# Variants of a minibinder against MORN repeat-containing protein 5

The starting design, an 85-residue minibinder, sat against MORN repeat-containing protein 5 mainly through its third strand and its helix.

Target sequence: MPTAAKKKKEDEPVVVHSGVFMFPNGDKYDGEFRPCVDSTPERNGRGTHRTPDGTVYSGTWSSDKMNGQGRMEFPSGAVYEGDFVNNQFHGTGCYTWPNGSFYNGQFTENRMEGDGEFTDTEGQQWTGMFRYKAAPGLRFKLSM

Starting design: MSEEYIDVKFKPNVLKAPEKHPDNKAESGIIYTYNKKTGEVYLQYDFDIENDEKLSLEEKFDNFGQAFIEARKALEIFKKILEKQ

Backbone model:
Amino acid sequence: MPTAAKKKKEDEPVVVHSGVFMFPNGDKYDGEFRPCVDSTPERNGRGTHRTPDGTVYSGTWSSDKMNGQGRMEFPSGAVYEGDFVNNQFHGTGCYTWPNGSFYNGQFTENRMEGDGEFTDTEGQQWTGMFRYKAAPGLRFKLSM
Amino acid sequence: MSEEYIDVKFKPNVLKAPEKHPDNKAESGIIYTYNKKTGEVYLQYDFDIENDEKLSLEEKFDNFGQAFIEARKALEIFKKILEKQ
């Protein structure tokens, strides 16, 4: 007889598991998780993950990866807030540098890539298509 | 005609590759273009910054942020050039 996945009783309440986990590398997770029979629990739902160097992610998790909306704060004070897909900045987001300048726009696989806007510390905005290390033509209207 | 546009190219010293680029003969840079008819300014950049597996995610973003600090410095120079036109 094959091990058929038994249909879970559909009238059972949804159980949300939450806890604090310490990882061997010194990381700490505080949040929701999904138990797994033959492996470590998976981060799943809302949770906060901290590294020893001070990087903090707070947001949603799926399949043990940062997925959905989240906020990542680096020890320098830099912050990303926006979409995550499989541990990467991917989708719409805002990256703020420690000096307060920021990029608001599209991200692809941790790169500023797509439509966006960079705003510097004095409020000057460059708007257009970002291609990671290059931009073919950001624009603003010069007030002289 | 070139009479409609003012172009100035800037060379961002801080954004040279962290290592020598034996195969890269192109100069990285910033180009500001002013359209006299619309008053729009265009920034083009191509930063010859190695996107290297050795760099952390934050370090890659810091390199980009430094590039825009240089772009801002160049903009102030560009404005002075325009004032003399």
């Amino acid at each position: 007889m094959p091990t058929a996945a038994k249909k879970k009783k559909e009238d059972e309440p949804v159980v949300v598991h939450s806890g604090v986990f310490m990882f061997p590398n010194g990381d700490k997770y505080d949040g929701e998780f999904r138990p797994c029979v033959d492996s470590t629990p998976e981060r799943n739902g809302r949770g906060t993950h901290r590294t020893p160097d001070g990087t903090v992610y707070s947001g949603t998790w799926s399949s043990d990866k940062m997925n959905g909306q989240g906020r990542m704060e680096f020890p320098s004070g830099a912050v990303y807030e926006g979409d995550f897909v499989n541990n990467q900045f991917h989708g719409t987001g805002c990256y703020t540098w420690p000096n307060g300048s920021f990029y608001n726009g599209q991200f692809t696989e941790n790169r500023m890539e797509g439509d966006g806007e960079f705003t510097d510390t004095e409020g000057q905005q460059w708007t257009g298509m970002f291609r990671y290390k290059a931009a073919p033509g950001l624009r603003f209207k010069l007030s002289m | 005609m070139s009479e409609e546009y003012i172009d100035v190219k800037f060379k961002p010293n801080v954004l040279k590759a962290p290592e020598k680029h034996p195969d890269n003969k192109a100069e990285s840079g910033i180009i500001y273009t002013y359209n006299k008819k619309t008053g729009e300014v265009y920034l083009q950049y191509d930063f010859d910054i190695e996107n290297d597996e050795k760099l952390s995610l934050e370090e890659k973003f810091d390199n980009f942020g430094q590039a825009f600090i240089e772009a801002r410095k160049a903009l102030e120079i560009f404005k002075k050039i325009l004032e003399k036109q």

The binder's strand paired backbone to backbone with a target loop from K133 to F140. Its helix laid F61, F64 and F68 on a largely aromatic target surface. All structures and binding changes reported here came from computational prediction, not measurement. Each trial made swaps in the current lead, initially the starting design.

Trial 1. The swaps were Y42→E and L43→V in the strand and N51→S in a loop, whose original residues touched target R139, W126 and Y132, respectively. Binding was expected to decrease sharply. The binder shifted, bringing E42 to target K141 and V43 to L142, while S51 made no steady contact. Lost backbone pairing probably contributed.

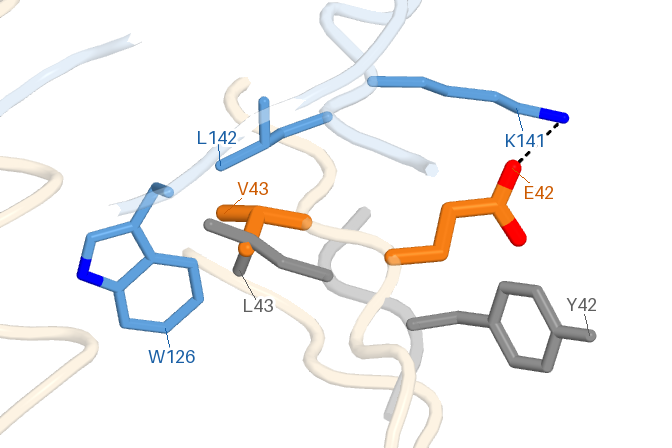
L43→V and Y42→E near target W126, K141 and L142, with the old binder laid onto the new pose (old side chains gray, new orange, target blue). In every panel, a dashed line is a polar contact in that particular model; the text follows the consensus of the predictions, so the two can differ.

Trial 2. Y42→P, Y45→F and F64→A replaced strand residues resting on target R139 and K133–A135, and a helix residue on W97, M112 and F130. Predicted binding dropped steeply. P42 still reached target R139, but F45 and A64 only grazed the surface, suggesting that lost packing was costly.

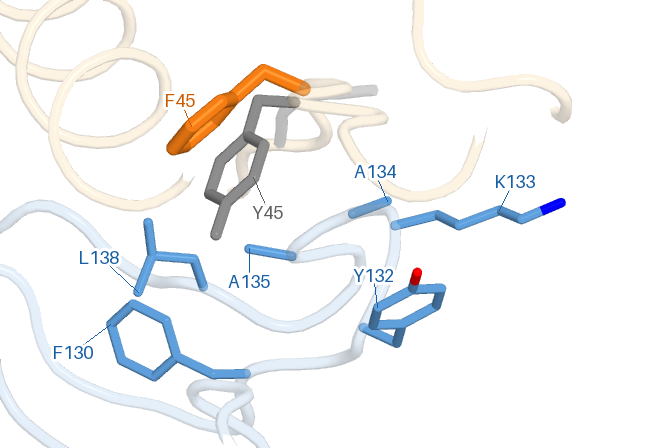
Y45→F beside target K133, A134, A135 and L138.

Trial 3. V41→Y altered a strand residue that paired with target F140 and touched L142. Modelled affinity worsened greatly. Y41 kept the L142 contact, but the binder moved and lost its backbone bonds to target F140 and L138. In this background, the larger ring apparently displaced the strand.

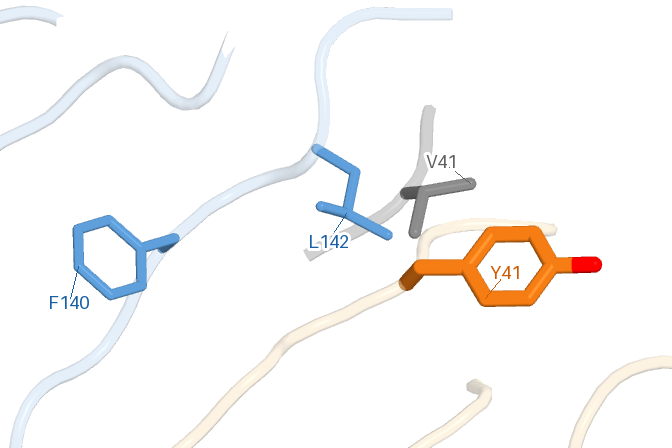
V41→Y beside target F140 and L142.

Trial 4. Y45→F, at the strand's contact with target K133–A135, came with E83→M, at a helix position lacking steady contact. Computed binding went down. M83 reached target M144, while F45 retained only its backbone bond to A135. The tyrosine hydroxyl may have helped seat the strand, although its removal was not tested alone.

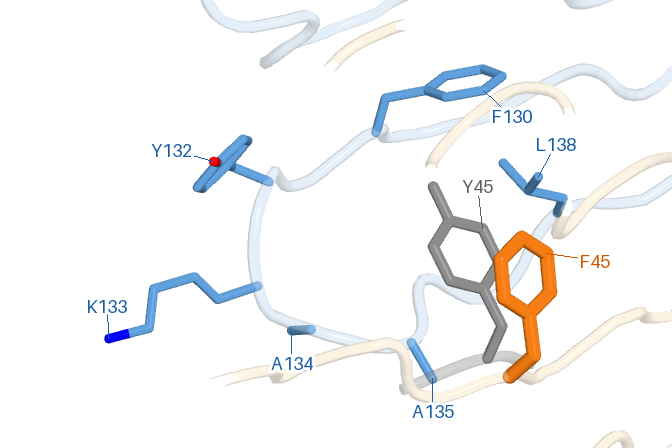
Y45→F near target Y132, K133, A134 and A135.

Trial 5. G39→R and I69→S changed residues that grazed target L142 and N99, and F68→Y changed one set among F118, W126, F130 and L138. The variant was predicted to be a far worse binder. R39 paired with target L142, but Y68 lost W126 and S69 had no steady partner. A hydroxyl may have suited that hydrophobic patch poorly.

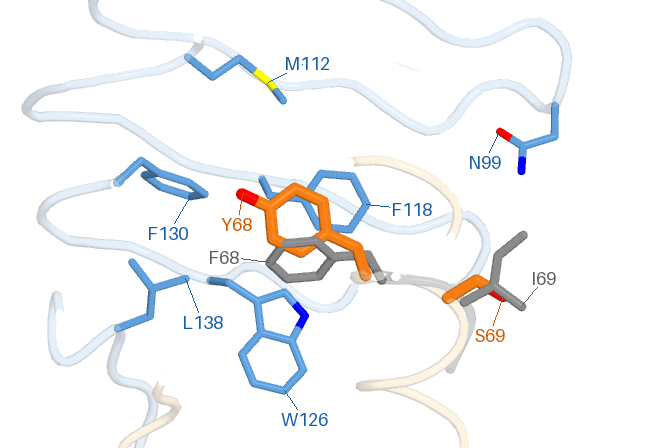
F68→Y and I69→S with target N99, F118, W126, F130 and L138.

Trial 6. In the helix, F64→L replaced the ring on target W97, M112 and F130, and L82→F a residue brushing L142. A large decrease in binding was expected. The binder shifted, L64 held only target M112, and F82 found no lasting contact. Leucine's shape may have fitted poorly, but neither swap was isolated.

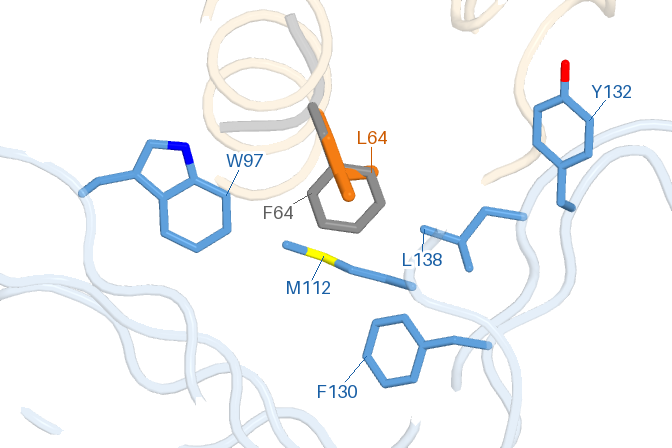
F64→L among target W97, M112 and F130.

Trial 7. L43→W and Y45→L altered strand residues lying against target W126 and K133–A135. Modelled binding fell sharply. W43 paired with target F140 in place of L138, and L45 made only glancing contact, suggesting that the strand had slipped out of register.

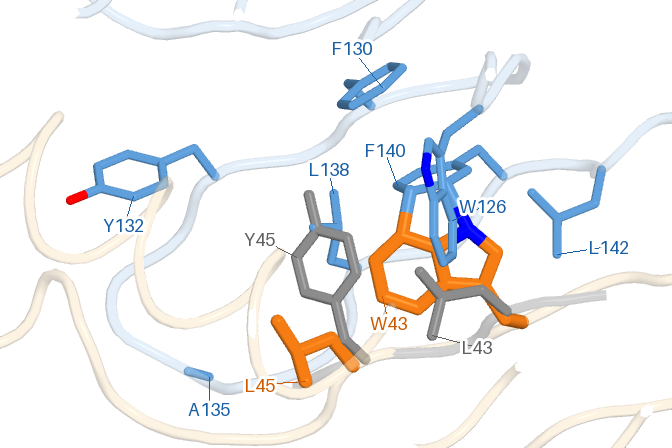
L43→W and Y45→L with target W126, A135, L138 and F140.

Trial 8. F68→V shortened the helix residue on target F118, W126, F130 and L138, and L75→R added charge beside Q124 and F140. Predicted affinity worsened greatly. The binder moved, V68 lost target F130 and L138, and R75 met M144. Reduced hydrophobic anchoring was a plausible cause.

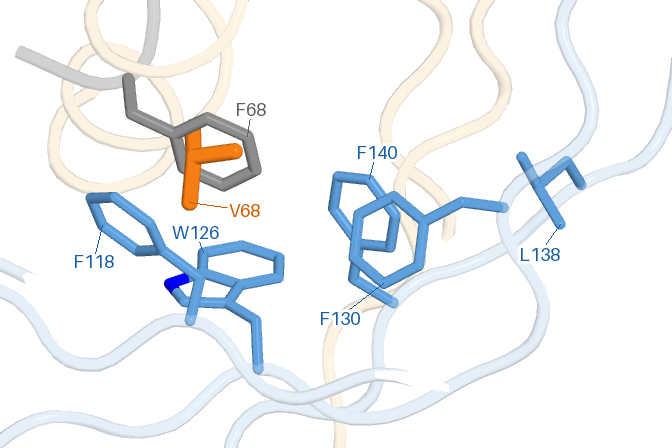
F68→V among target F118, W126, F130, L138 and F140.

Trial 9. V41→L and Y45→D changed strand contacts with target F140, L142 and K133–A135, while R72→Y replaced the helix residue salt-bridged to D120 and E122. Computed binding went far down. No reliable placement emerged, so contacts could not explain the result, although tyrosine cannot supply arginine's charge.

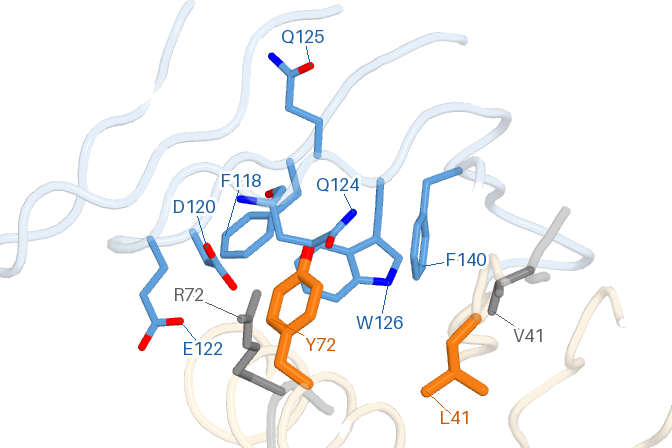
R72→Y and V41→L laid onto the earlier pose, near target D120, E122 and F140.

Trial 10. F47→D changed a strand residue whose backbone paired with target K133. The variant was a far worse binder in the prediction and could not be placed with confidence. Aspartate generally favors strands poorly and may have destabilized this segment.

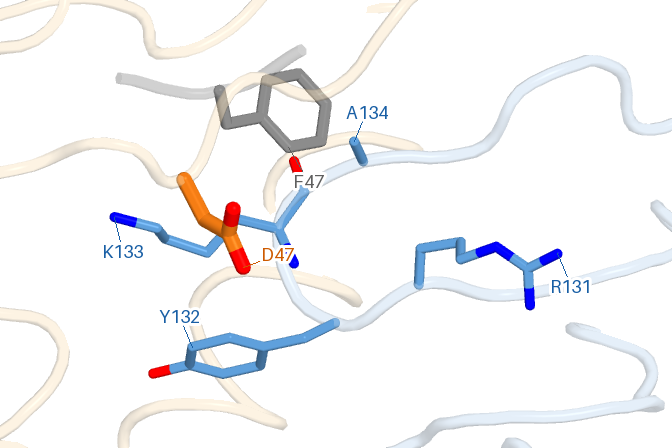
F47→D laid onto the earlier pose, beside target R131–A134.

Trial 11. V41→F, Y45→W and F64→W enlarged residues touching target F140, K133–A135 and W97, respectively. Binding was expected to decrease. F41 and W45 kept some packing without their backbone bonds, and W64 lost target W97. The combined bulk probably hindered a close fit.

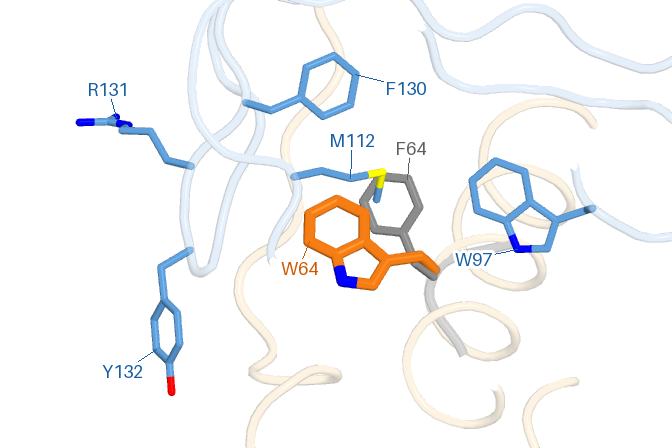
F64→W among target W97, M112 and F130.

Trial 12. D52→E lengthened a loop residue without steady contact, and F61→M replaced a helix ring on target F89, Y95, F107, N110 and M112. Predicted binding rose, and the variant became the current lead. E52 formed salt bridges with target R111 and K133 and a hydrogen bond with Y132, whereas M61 lost F107 and N110. Glutamate's longer reach may have helped, though the swaps were not separated.

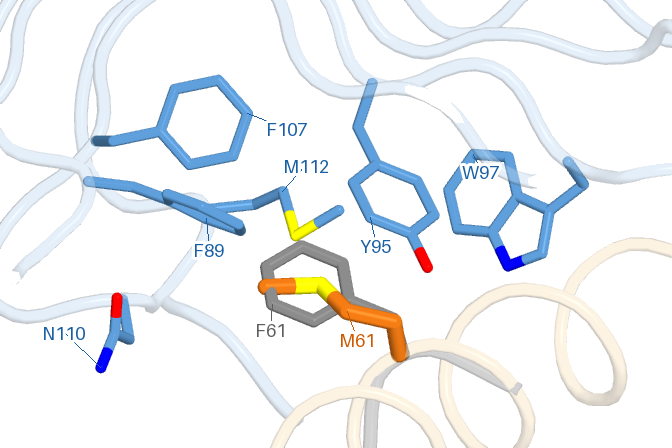
F61→M among target F89, Y95, W97, F107, N110 and M112.

Trial 13. A71→S added a hydroxyl at a helix position with no steady target contact. Modelled affinity worsened greatly. S71 touched target W126, while binder Q44 and I49 lost packing against the target loop. A polar group may have been unwelcome beside tryptophan, but the contacts did not clearly explain so large a loss.

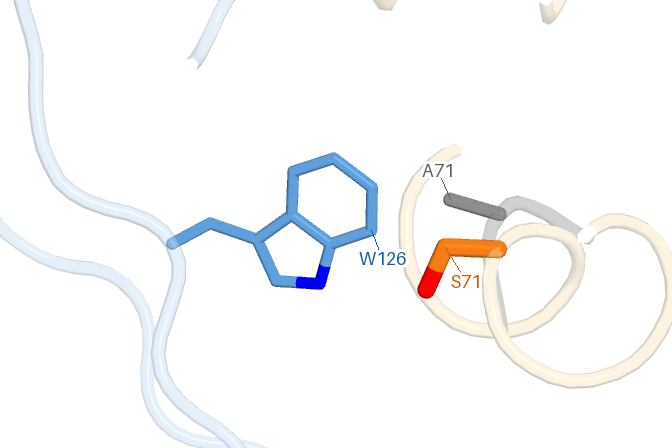
A71→S beside target W126.

Trial 14. V41→Y was tried in the current lead, where valine still paired with target F140 and touched L142. Computed binding went up, and the swap was carried forward. Y41 kept both interactions, binder L43 gained target F140, and binder L75 gained L142. Since the same swap fared badly in trial 3, the changes at positions 52 and 61 apparently let the strand accept the ring without moving.

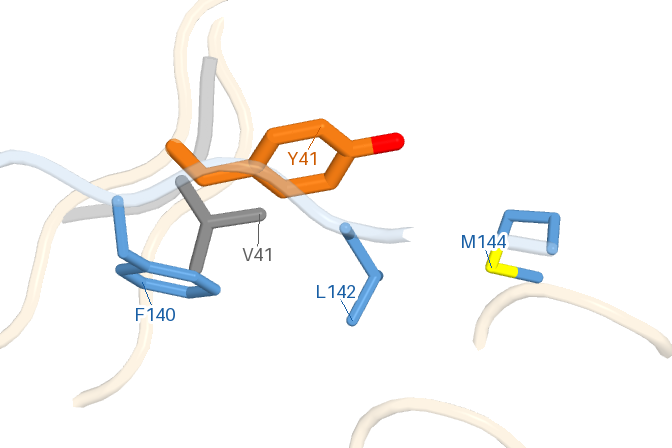
V41→Y with target F140, L142 and M144.

Trial 15. F47→M changed the strand partner of target K133. In the helix, M61→F restored the ring facing target F89, Y95 and M112, and F64→I replaced the one on W97, M112, F118 and F130. The variant was predicted to be a better binder and became the current lead. M47 added packing against target K133, F61 regained F107 and N110, and I64 kept W97 and M112. The added packing may have outweighed what was lost, but no single swap could be credited.

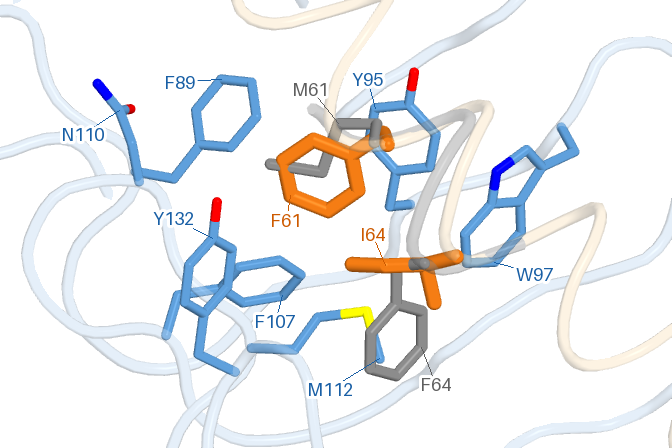
M61→F and F64→I among target F89, Y95, W97, F107 and M112.

Trial 16. Y45→R replaced the strand ring lying across target K133–A135 and L138. Binding was expected to decrease sharply. No dependable pose remained to inspect. Together with the earlier swaps here, this suggested a need for tyrosine's particular shape and hydroxyl.

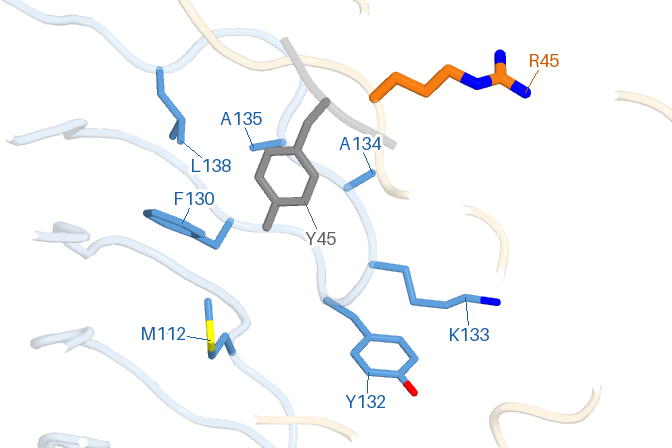
Y45→R laid onto the earlier pose, near target K133, A134, A135 and L138.

Trial 17. E52→I removed the loop carboxylate bonded to target Y132 and K133. Predicted binding dropped steeply. I52 still rested on target Y132 but could form neither the hydrogen bond nor the salt bridge, implying that these polar interactions mattered.

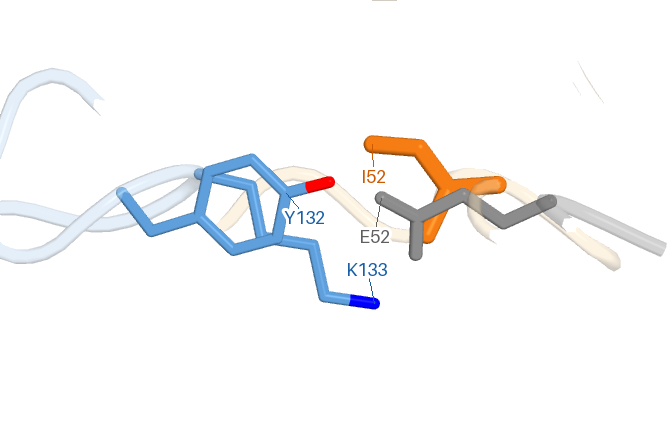
E52→I beside target Y132 and K133.

Trial 18. L57→Q altered a helix residue touching target F89 and N110. Modelled affinity was roughly maintained, and the current lead was kept. Q57 lost target F89 but hydrogen-bonded to the N110 backbone, probably an even exchange.

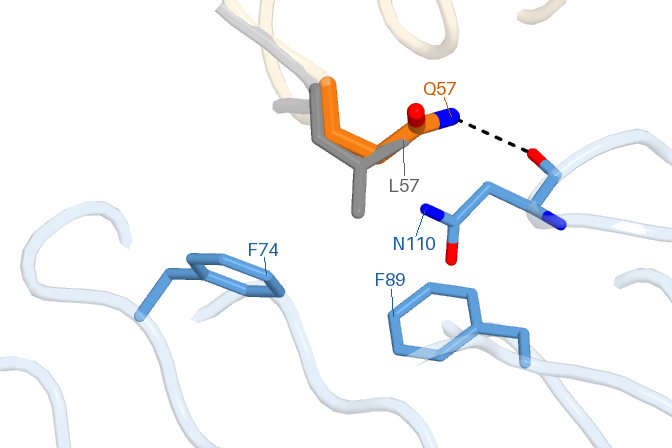
L57→Q near target F74, F89 and N110.

The best design came from trial 15 and was predicted to bind far better than the start, with a confidently modelled interface. It carried V41→Y, F47→M, D52→E and F64→I.

Final design: MSEEYIDVKFKPNVLKAPEKHPDNKAESGIIYTYNKKTGEYYLQYDMDIENEEKLSLEEKFDNIGQAFIEARKALEIFKKILEKQ

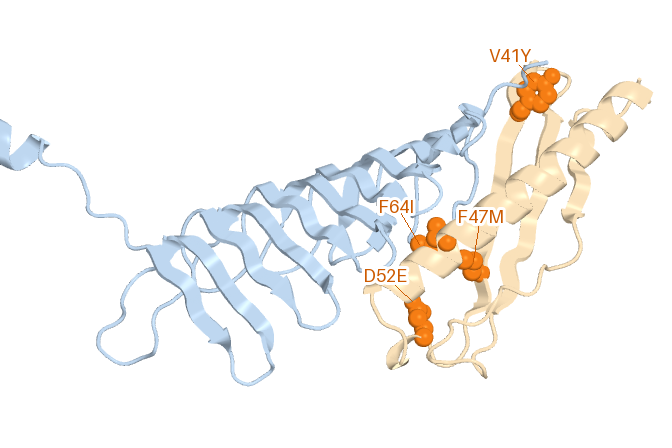
The final complex, with the target pale blue, the binder pale orange and side chains differing from the start as orange spheres.

The predictions favored a binder strand paired in register with target K133, A135, L138 and F140. Along it they favored leucine at 43, tyrosine at 45 and a hydrophobic residue at 47. Tyrosine at 41 helped only once the binder had changed elsewhere. In the binder's loop, glutamate at 52 suited target Y132 and K133.

On the helix, the favored design set phenylalanines at 61 and 68 and isoleucine at 64 against the target's aromatic surface, arginine at 72 against target D120, and leucine at 75 against F140. Position 57 accepted leucine or glutamine. Single swaps argued against arginine at 45, aspartate at 47, isoleucine at 52 and serine at 71. Combined swaps suggested, less firmly, avoiding smaller or more polar residues at 68, alanine, leucine or tryptophan at 64, and any change that disturbed the strand's pairing.